# Side-chain swaps in a minibinder against a bacterial VOC domain-containing protein

The target was a bacterial VOC domain-containing protein.

Target sequence: MPAPATVASPVVTCLRYRNASAAIEWLVHAFGFEAQRIVPGPADTIVHAQLTLGSGMIMLASVTDTPFSRYMKQPDEVGGVETQSVYLVVADPDQAYRDAQAAGAEILIDIADADYGGRGFSCRDPEGHIWSVGSYDPWQ

Starting binder sequence: GEDERMHRELGEAIRAFVRAIREEEAGEEGSEERIAEAQATLLAAAERHVDSPAYMRILNELLREIDPADAPVVRFVLFN

This is the structural model for those sequences.
């Protein structure tokens, strides 16, 4: 099935954070996301957030107890790992690396040129979600 | 019938939730508390009905009746 004609980025990663408001600030500073929509809840919780990076988007919210939540574990509940991660295409991976370090990211794979092209690194955010960031552009 | 009650309960919960969000976006006082209340009501209604054979059909009917910008927010809350 093709994506609807008006959808700019039909794949949207959904994340949950125990402290989603802090995660939004972190993602803005570390990777340059922009908050497009934030629906706040009480006690500094986030009911729903949409963050963009260029034409891409992620959605995130505070961890809550929902009928679906038994299918969504946090990294610390599964031994500090994930079963999937996010790749971000950036023009300047060295600057992104410095920004991520300044934001306190845990570097997992140090920045380097890749045999397949481009340059990049991988890191863990404050709640253990894994991000790979690089200049390799799988679109061209 | 049960489908009619489900339609009413989910519909009322969805509309209250969307209204609370719009009030928050407009800067209305007390809106975060109303969002929390509306979210809890929506999740409770979903929990009561999620195992019904008609649940997804009725939910999709209701989501088509609201502003398209709000349907993803409702889905995200119910499925994430």
């Amino acid at each position: 099935m093709p994506a609807p004609a008006t959808v700019a980025s039909p794949v949207v990663t959904c994340l949950r954070y125990r402290n989603a408001s802090a995660a939004i600030e972190w993602l803005v500073h570390a990777f340059g996301f922009e908050a497009q929509r934030i629906v706040p809840g009480p006690a500094d919780t986030i009911v729903h957030a949409q963050l963009t990076l260029g034409s891409g988007m992620i959605m995130l919210a505070s961890v809550t107890d929902t009928p679906f939540s038994r299918y969504m574990k946090q990294p610390d509940e599964v031994g500090g790992v994930e079963t999937q991660s996010v790749y971000l295409v950036v023009a300047d991976p060295d600057q992104a690396y410095r920004d991520a370090q300044a934001a306190g990211a845990e570097i997992l794979i140090d920045i380097a040129d890749a045999d397949y092209g481009g340059r990049g690194f991988s890191c863990r955010d404050p709640e253990g979600h894994i991000w790979s960031v690089g200049s390799y552009d799988p679109w061209q | 019938g049960e489908d009619e009650r489900m339609h009413r309960e989910l519909g009322e919960a969805i509309r209250a939730f969307v209204r609370a969000i719009r009030e928050e976006e407009a800067g209305e006082e007390g809106s975060e508390e109303r969002i929390a209340e509306a979210q809890a009501t929506l999740l409770a209604a979903a929990e009561r009905h999620v195992d019904s054979p008609a649940y997804m059909r009725i939910l999709n009917e209701l989501l088509r009746e609201i502003d398209p910008a709000d349907a993803p927010v409702v889905r995200f809350v119910l499925f994430n």

All structures and binding outcomes here were predicted by computer, and none was measured in the laboratory.

## 1. Gln39 to Lys

Swapping Gln39 to Lys, in the binder's second helix, gave far higher predicted affinity. Glutamine had rested against target Val47, whereas lysine only grazed Val47, Thr64 and Thr66. Further along the helix, binder Glu32 gained contact with target Gly41 and Pro42, and binder Glu33 also reached Pro42. The benefit may therefore have come from how the helix was seated. This variant became the parent for the next swaps.

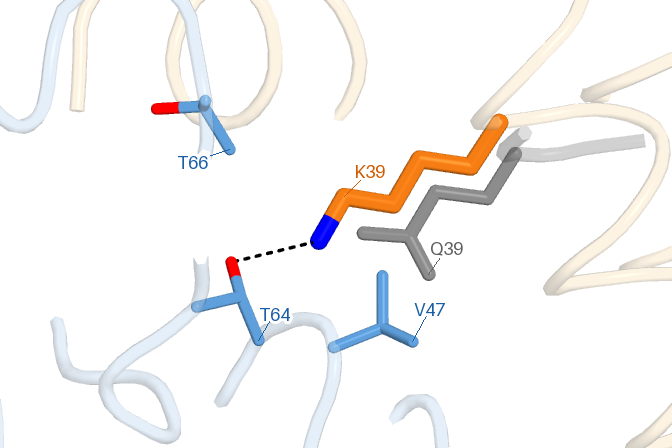
Gln39 to Lys beside target Val47, Thr64 and Thr66, with the old side chain gray, the new one orange and target residues blue. In every panel, a dashed line is a polar contact in that particular model; some don't hold up in repeat predictions, and the text doesn't count them.

## 2. Phe79 to Trp and Asn80 to Val

With Phe79 to Trp and Asn80 to Val in the binder's terminal loop, predicted affinity was lower. Tryptophan pressed against target Phe68, which phenylalanine had only brushed. Valine kept asparagine's contact with target Cys14 and lay against Arg16 and Met72, but the backbone hydrogen bond to Arg16 disappeared. The extra nonpolar contact apparently did not repay its costs, and the parent was kept.

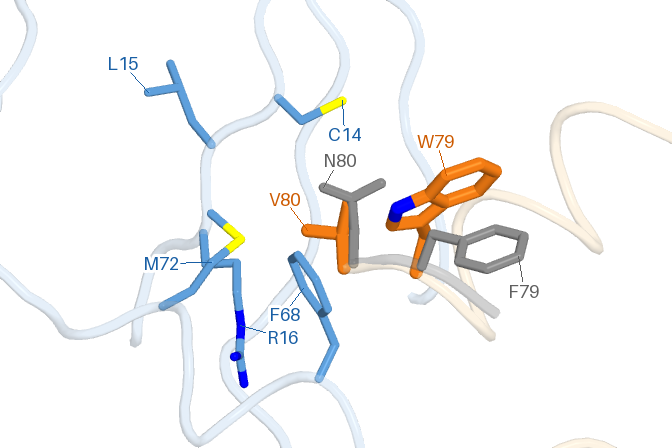
Phe79 to Trp and Asn80 to Val near target Cys14, Arg16, Phe68 and Met72.

## 3. Glu33 to Ala and Phe76 to Asp

Glu33 to Ala in helix 2, paired with Phe76 to Asp in helix 4, left predicted affinity far below the parent's. Alanine lost touch with target Pro42. The phenylalanine ring had covered target Cys14, His48, Met59, Leu60 and Ala61, while aspartate reached only His48, with a hydrogen bond. Binder Phe17 and Glu32 also lost contacts, although other residues gained some. Placing a charge on a largely nonpolar patch was probably costly, but neither swap was tested alone.

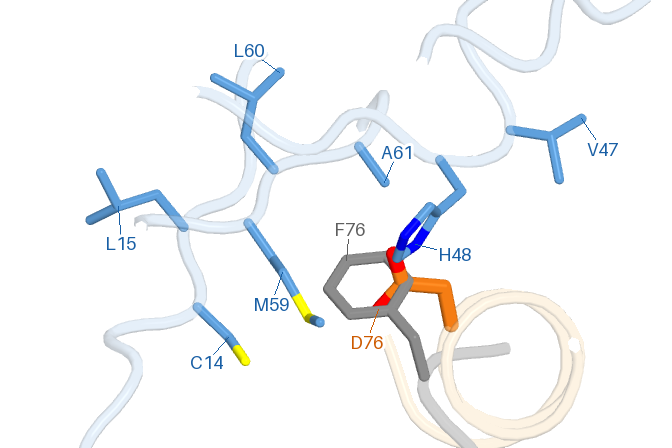
Phe76 to Asp among target Cys14, His48, Met59, Leu60 and Ala61.

## 4. Glu32 to Gly

Changing Glu32 to Gly in helix 2 made predicted affinity far lower. Glutamate had lain along target Pro40, Gly41 and Pro42. The variant could not be placed reliably on the target, so its contacts were unknown. Glycine has no side chain and tends to destabilize helices, and either effect could have contributed.

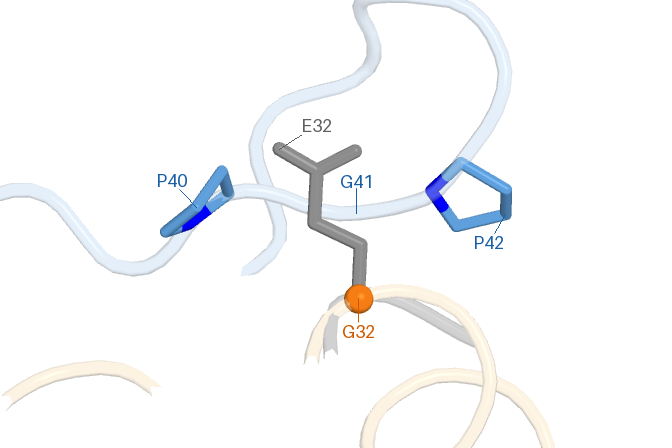
Glu32 to Gly with target Pro40, Gly41 and Pro42.

## 5. Phe76 to His

The single swap Phe76 to His produced higher predicted affinity. Histidine preserved the contacts with target Cys14, His48, Met59, Leu60 and Ala61, and added a hydrogen bond to His48. A compact ring with polar nitrogens seemed to suit these strands, covering their nonpolar surface while partnering the target's histidine. His76 was carried forward.

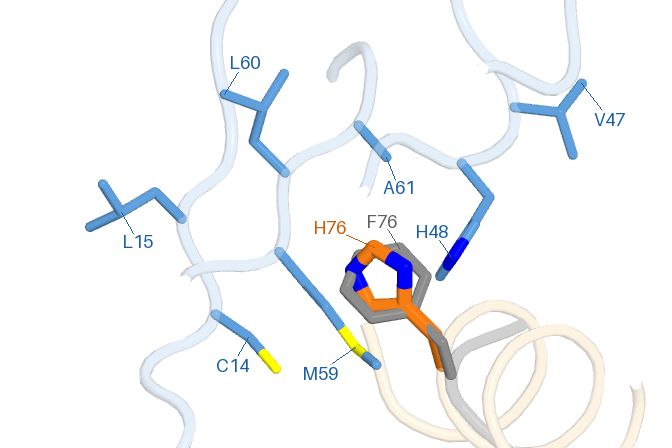
Phe76 to His among target Cys14, His48, Met59, Leu60 and Ala61.

## 6. Glu24 to Asn

After Glu24 to Asn in helix 1, predicted affinity was essentially unchanged. Both side chains leaned on target Pro40, suggesting that this contact did not need a negative charge. Binder Glu32 lost target Pro42 and binder Ile35 lost target Val47, without evident cost. The parent stayed as it was.

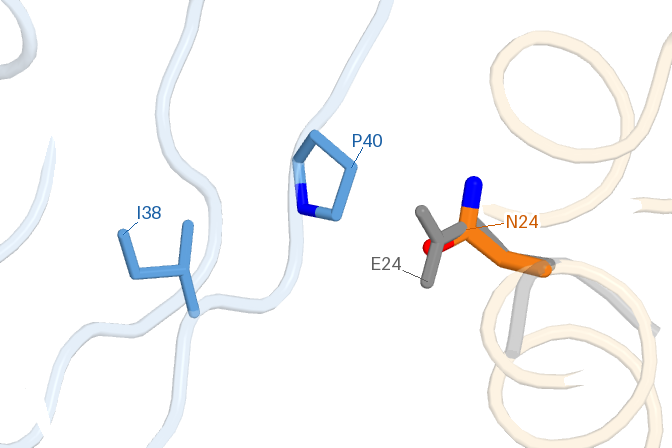
Glu24 to Asn beside target Ile38 and Pro40.

## 7. Ile21 to His

The variant carrying Ile21 to His, in helix 1, had far lower predicted affinity. Histidine still met target Val39, which binder Glu25 and Val73 now also reached. However, binder Phe17 came away from target Val47, and binder Glu32 from target Pro40. A flat, polar ring probably fitted the valine less well than isoleucine and disturbed its neighbors.

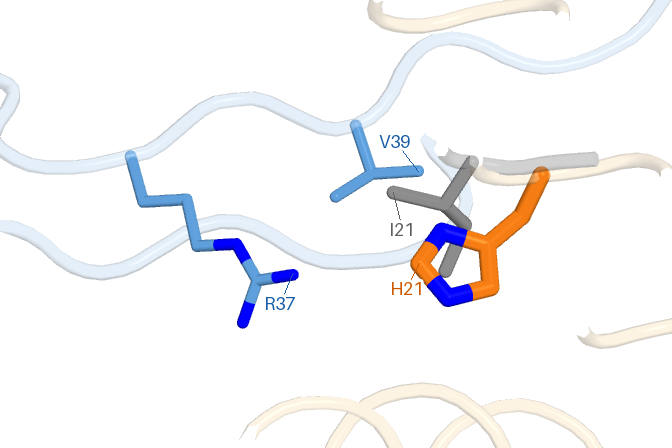
Ile21 to His near target Arg37 and Val39.

## 8. Ala36 to Leu and Glu47 to Asp

Two swaps in helix 2, Ala36 to Leu and Glu47 to Asp, left predicted affinity about the same. Leucine sat against target Pro42 as alanine had, and either acid only skimmed target Pro67. The larger side chain at position 36 found no additional partner, and neither swap was kept.

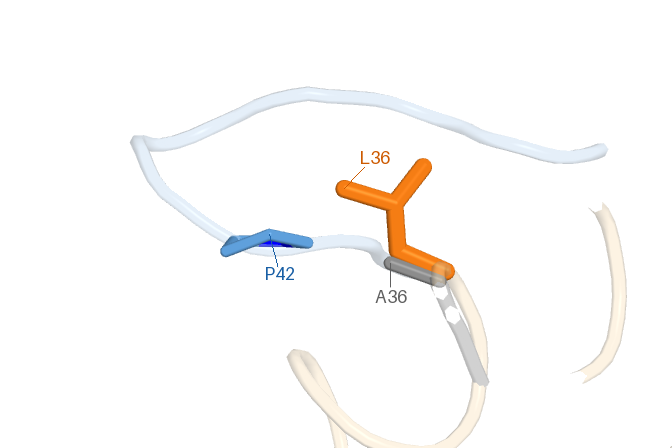
Ala36 to Leu beside target Pro42.

## 9. Glu32 to Ile and Asn80 to Gln

Combining Glu32 to Ile with Asn80 to Gln raised predicted affinity. Isoleucine spanned target Pro40, Gly41 and Pro42, as glutamate had. Glutamine traded contact with target Cys14 for light touches on Arg16, Thr66, Phe68 and Met72, and binder Ile35 lost target Val47. A nonpolar side chain plausibly matched the prolines better than a charged one, though the credit could not be divided. Both swaps entered the parent.

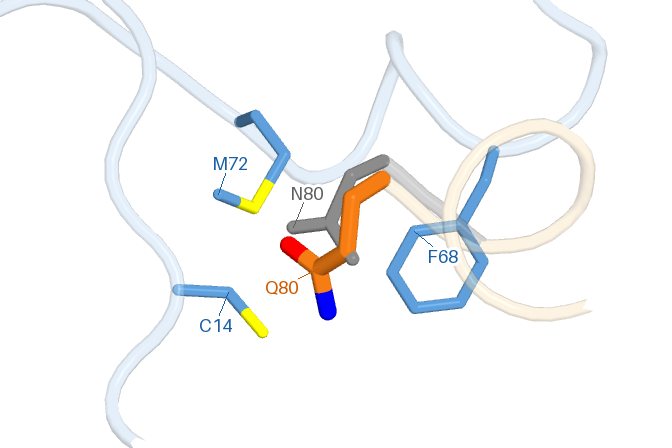
Asn80 to Gln near target Cys14, Phe68 and Met72.

## 10. Ile32 to Trp and Leu43 to Asn

Ile32 to Trp with Leu43 to Asn, both in helix 2, sent predicted affinity far lower. Tryptophan held target Pro42 but lost Pro40 and Gly41, and asparagine scarcely reached target Thr66, where leucine had rested. The helix thus lost contact in two places, and either loss might have accounted for the drop.

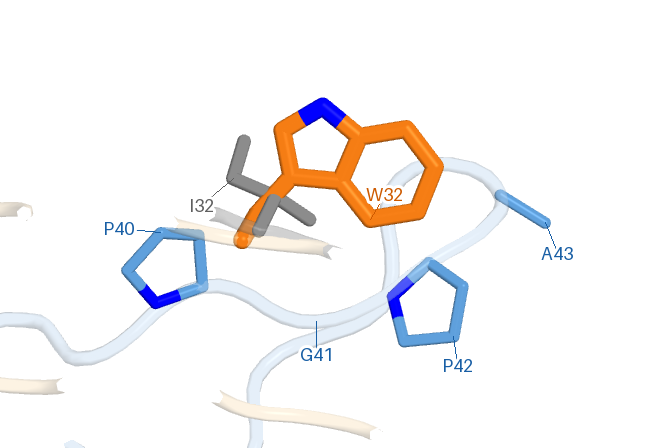
Ile32 to Trp beside target Pro40, Gly41, Pro42 and Ala43.

## 11. Ala36 to Gly and Gln80 to Asn

Pairing Ala36 to Gly with Gln80 to Asn made no appreciable difference to predicted affinity. Glycine loosened the contact with target Pro42. Asparagine still brushed target Arg16, Thr66 and Phe68, but no longer Met72. Tolerance of this reversal at position 80 hinted that Ile32 had mattered more in variant 9. The parent was retained.

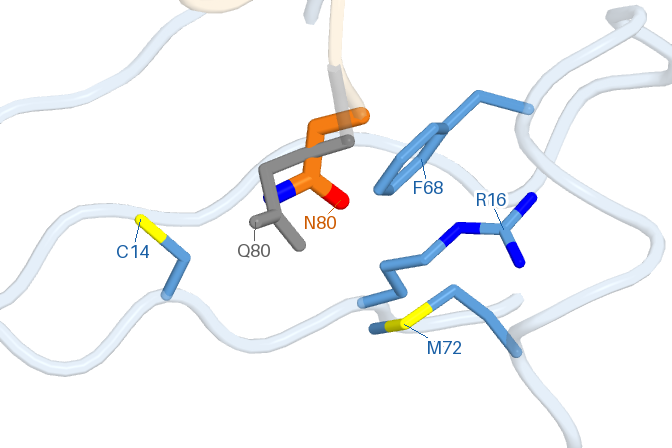
Gln80 to Asn near target Cys14, Arg16, Phe68 and Met72.

## 12. Ile32 to Met and Ile35 to Arg

When Ile32 to Met accompanied Ile35 to Arg in helix 2, predicted affinity was far lower. The two isoleucines had covered the target strand from Val39 to Pro42. No trustworthy arrangement of the new complex emerged, so contacts could not explain the result. A long, charged arginine beside target Val39 was one possible cause.

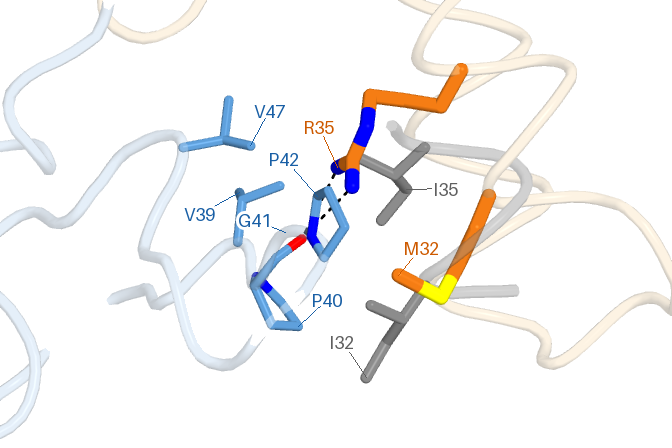
Ile32 to Met and Ile35 to Arg with target Val39, Pro40, Gly41, Pro42 and Val47.

## 13. Ile21 to Leu and Leu78 to His

Ile21 to Leu in helix 1 and Leu78 to His in helix 4 together lowered predicted affinity. Position 21 stayed against target Val39, position 78 remained at the fringe of target Phe68, and binder Gln80 gained a backbone hydrogen bond to target Arg16. These contacts did not account for the decline.

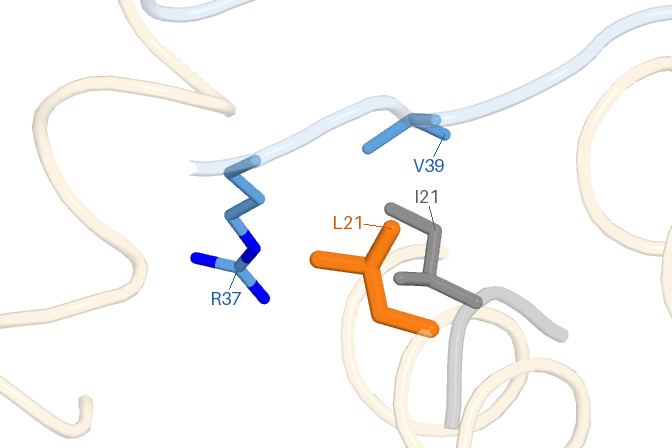
Ile21 to Leu near target Arg37 and Val39.

## 14. Ala69 to Glu and His76 to Gln

In helix 4, Ala69 to Glu plus His76 to Gln yielded lower predicted affinity than the parent. Position 69 kept its backbone hydrogen bond to target Arg37. Glutamine still bonded to target His48 and touched Ala61, but gave up Cys14, Met59 and Leu60. Among other shifts, binder Ile35 left target Val39. The hydrogen bond at position 76 may have been insufficient without a ring, although Glu69 could also have contributed.

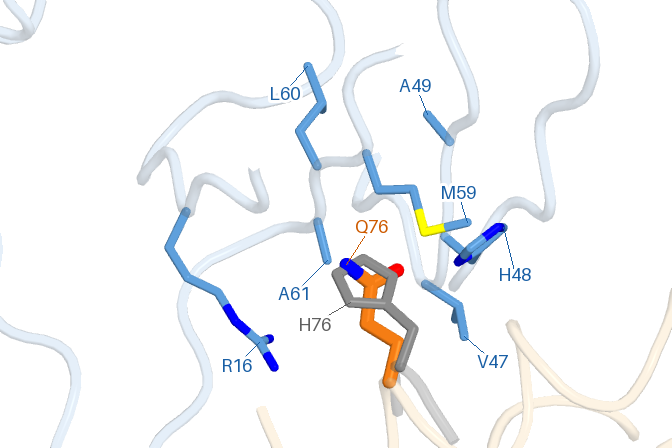
His76 to Gln among target His48, Met59, Leu60 and Ala61.

## 15. Ala36 to Gly and Pro72 to Leu

For Ala36 to Gly with Pro72 to Leu, predicted affinity was higher. In helix 4, proline had only grazed target His48 and Met59, whereas leucine settled against Met59. Glycine again loosened the contact with target Pro42. Binder Val50 gained target Pro67, while binder His76 lost target Cys14. Because Gly36 had appeared in a neutral variant, the nonpolar pairing of leucine and methionine was the likelier cause, though it was not isolated. Both swaps were carried forward.

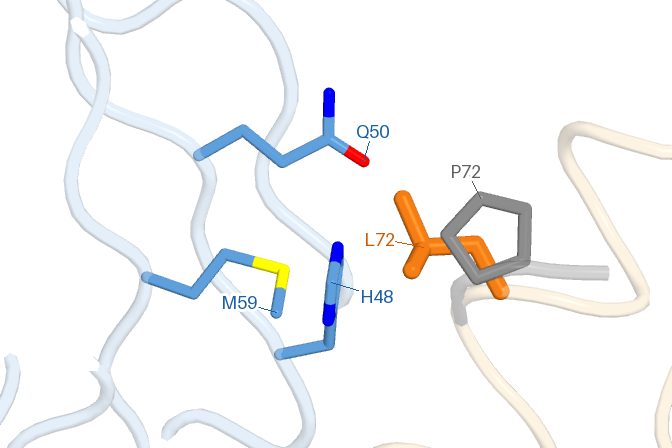
Pro72 to Leu beside target His48, Gln50 and Met59.

## 16. His76 to Tyr

His76 to Tyr resulted in far lower predicted affinity. Tyrosine contacted target Cys14, His48, Met59 and Ala61, but lost Leu60 and the hydrogen bond to His48. Binder Gln80 gained a backbone bond to target Arg16, yet binder Leu43, Val50 and Phe79 lost their hold on the target loop from Thr66 to Phe68. Since phenylalanine had been tolerated earlier, the added hydroxyl may have made the side chain too long.

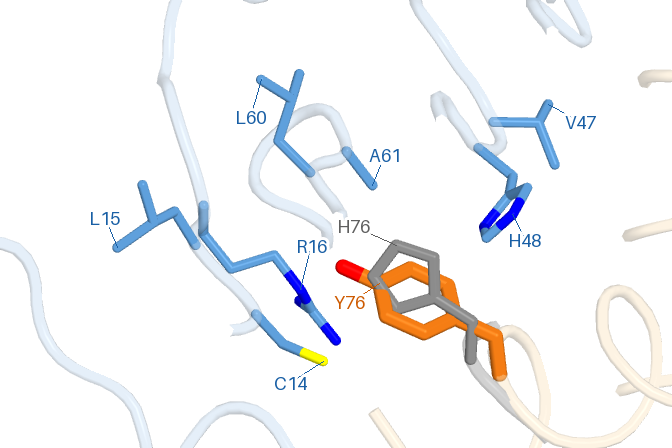
His76 to Tyr among target Cys14, His48, Leu60 and Ala61.

## 17. Val73 to Asn and His76 to Trp

With Val73 to Asn and His76 to Trp in helix 4, predicted affinity fell far below the parent's. Asparagine exchanged valine's contact with target His48 for a hydrogen bond to target Arg37, and binder Ala69 lost its own bond to that arginine. Tryptophan touched target Cys14, His48 and Met59 without histidine's hydrogen bond. Crowding by the larger ring was plausible, but the swaps were not separated.

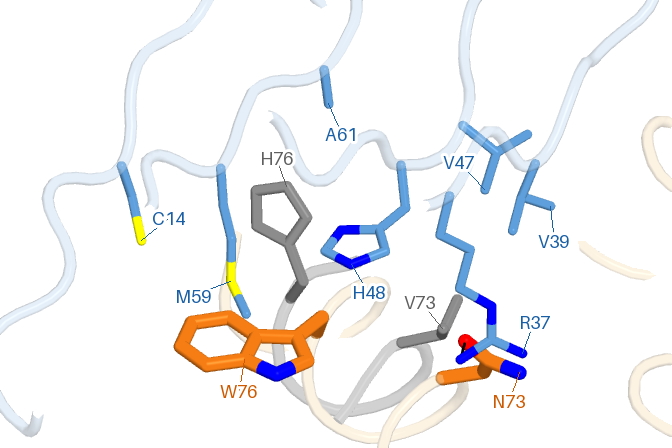
Val73 to Asn and His76 to Trp near target Cys14, Arg37, His48 and Met59.

## 18. Phe17 to Tyr

Swapping Phe17 to Tyr in helix 1 led to far lower predicted affinity. Phenylalanine had sat against target Val47, which tyrosine hardly reached. Binder Ile35 shifted from target Val39 to Val47, and binder Gln80 lost a backbone hydrogen bond to target Thr66 while gaining Cys14. This nonpolar spot probably accommodated the hydroxyl poorly, and the parent was kept.

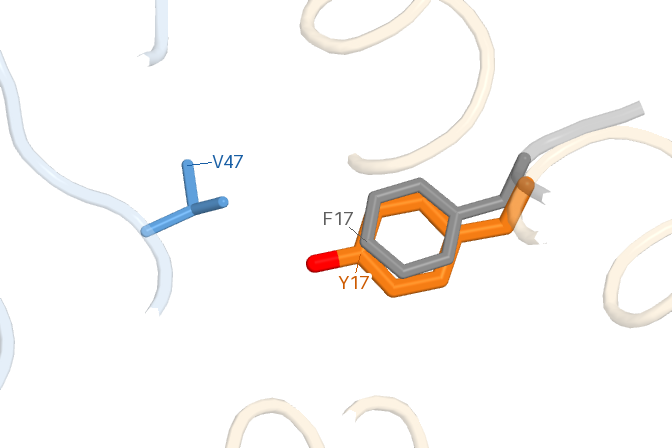
Phe17 to Tyr beside target Val47.

## What the predictions favored

Variant 15 was the best design overall, with a confidently modelled interface and far higher predicted affinity than the start. It carried Glu32 to Ile, Ala36 to Gly, Gln39 to Lys, Pro72 to Leu, Phe76 to His and Asn80 to Gln.

Final binder sequence: GEDERMHRELGEAIRAFVRAIREEEAGEEGSIERIGEAKATLLAAAERHVDSPAYMRILNELLREIDPADALVVRHVLFQ

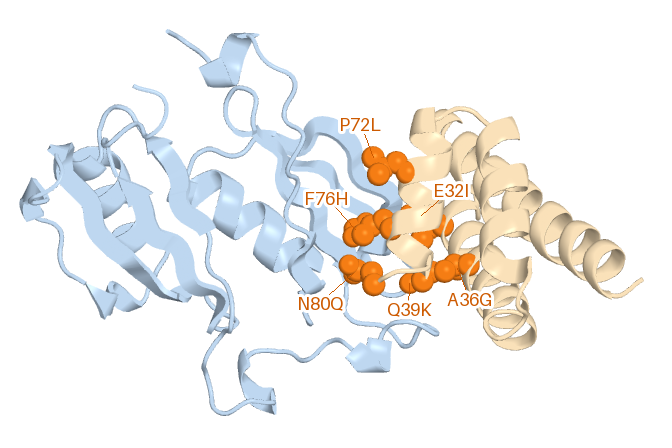
The final complex, with the target pale blue, the binder pale orange and side chains that differ from the start as orange spheres.

The predictions favored nonpolar cover for the target's strands: binder Phe17 on Val47, Ile21 and Ile35 on Val39, Ile32 along Pro40 to Pro42, and Leu72 on Met59. At binder position 76 they preferred histidine, a small ring that also hydrogen-bonded to target His48, and at position 39 they strongly preferred lysine to glutamine. The best design also kept binder Leu43 on target Thr66, binder Val73 on target His48, and salt bridges from binder Glu25 and Asp70 to target Arg37, though those acids were never varied. Binder positions 24, 36 and 47 tolerated the swaps tried.

The predictions disfavored tyrosine at binder positions 17 and 76, histidine at 21 and glycine at 32. Paired swaps also argued, less directly, against tryptophan or methionine at 32, arginine at 35, asparagine at 43 or 73, and aspartate, glutamine or tryptophan at 76.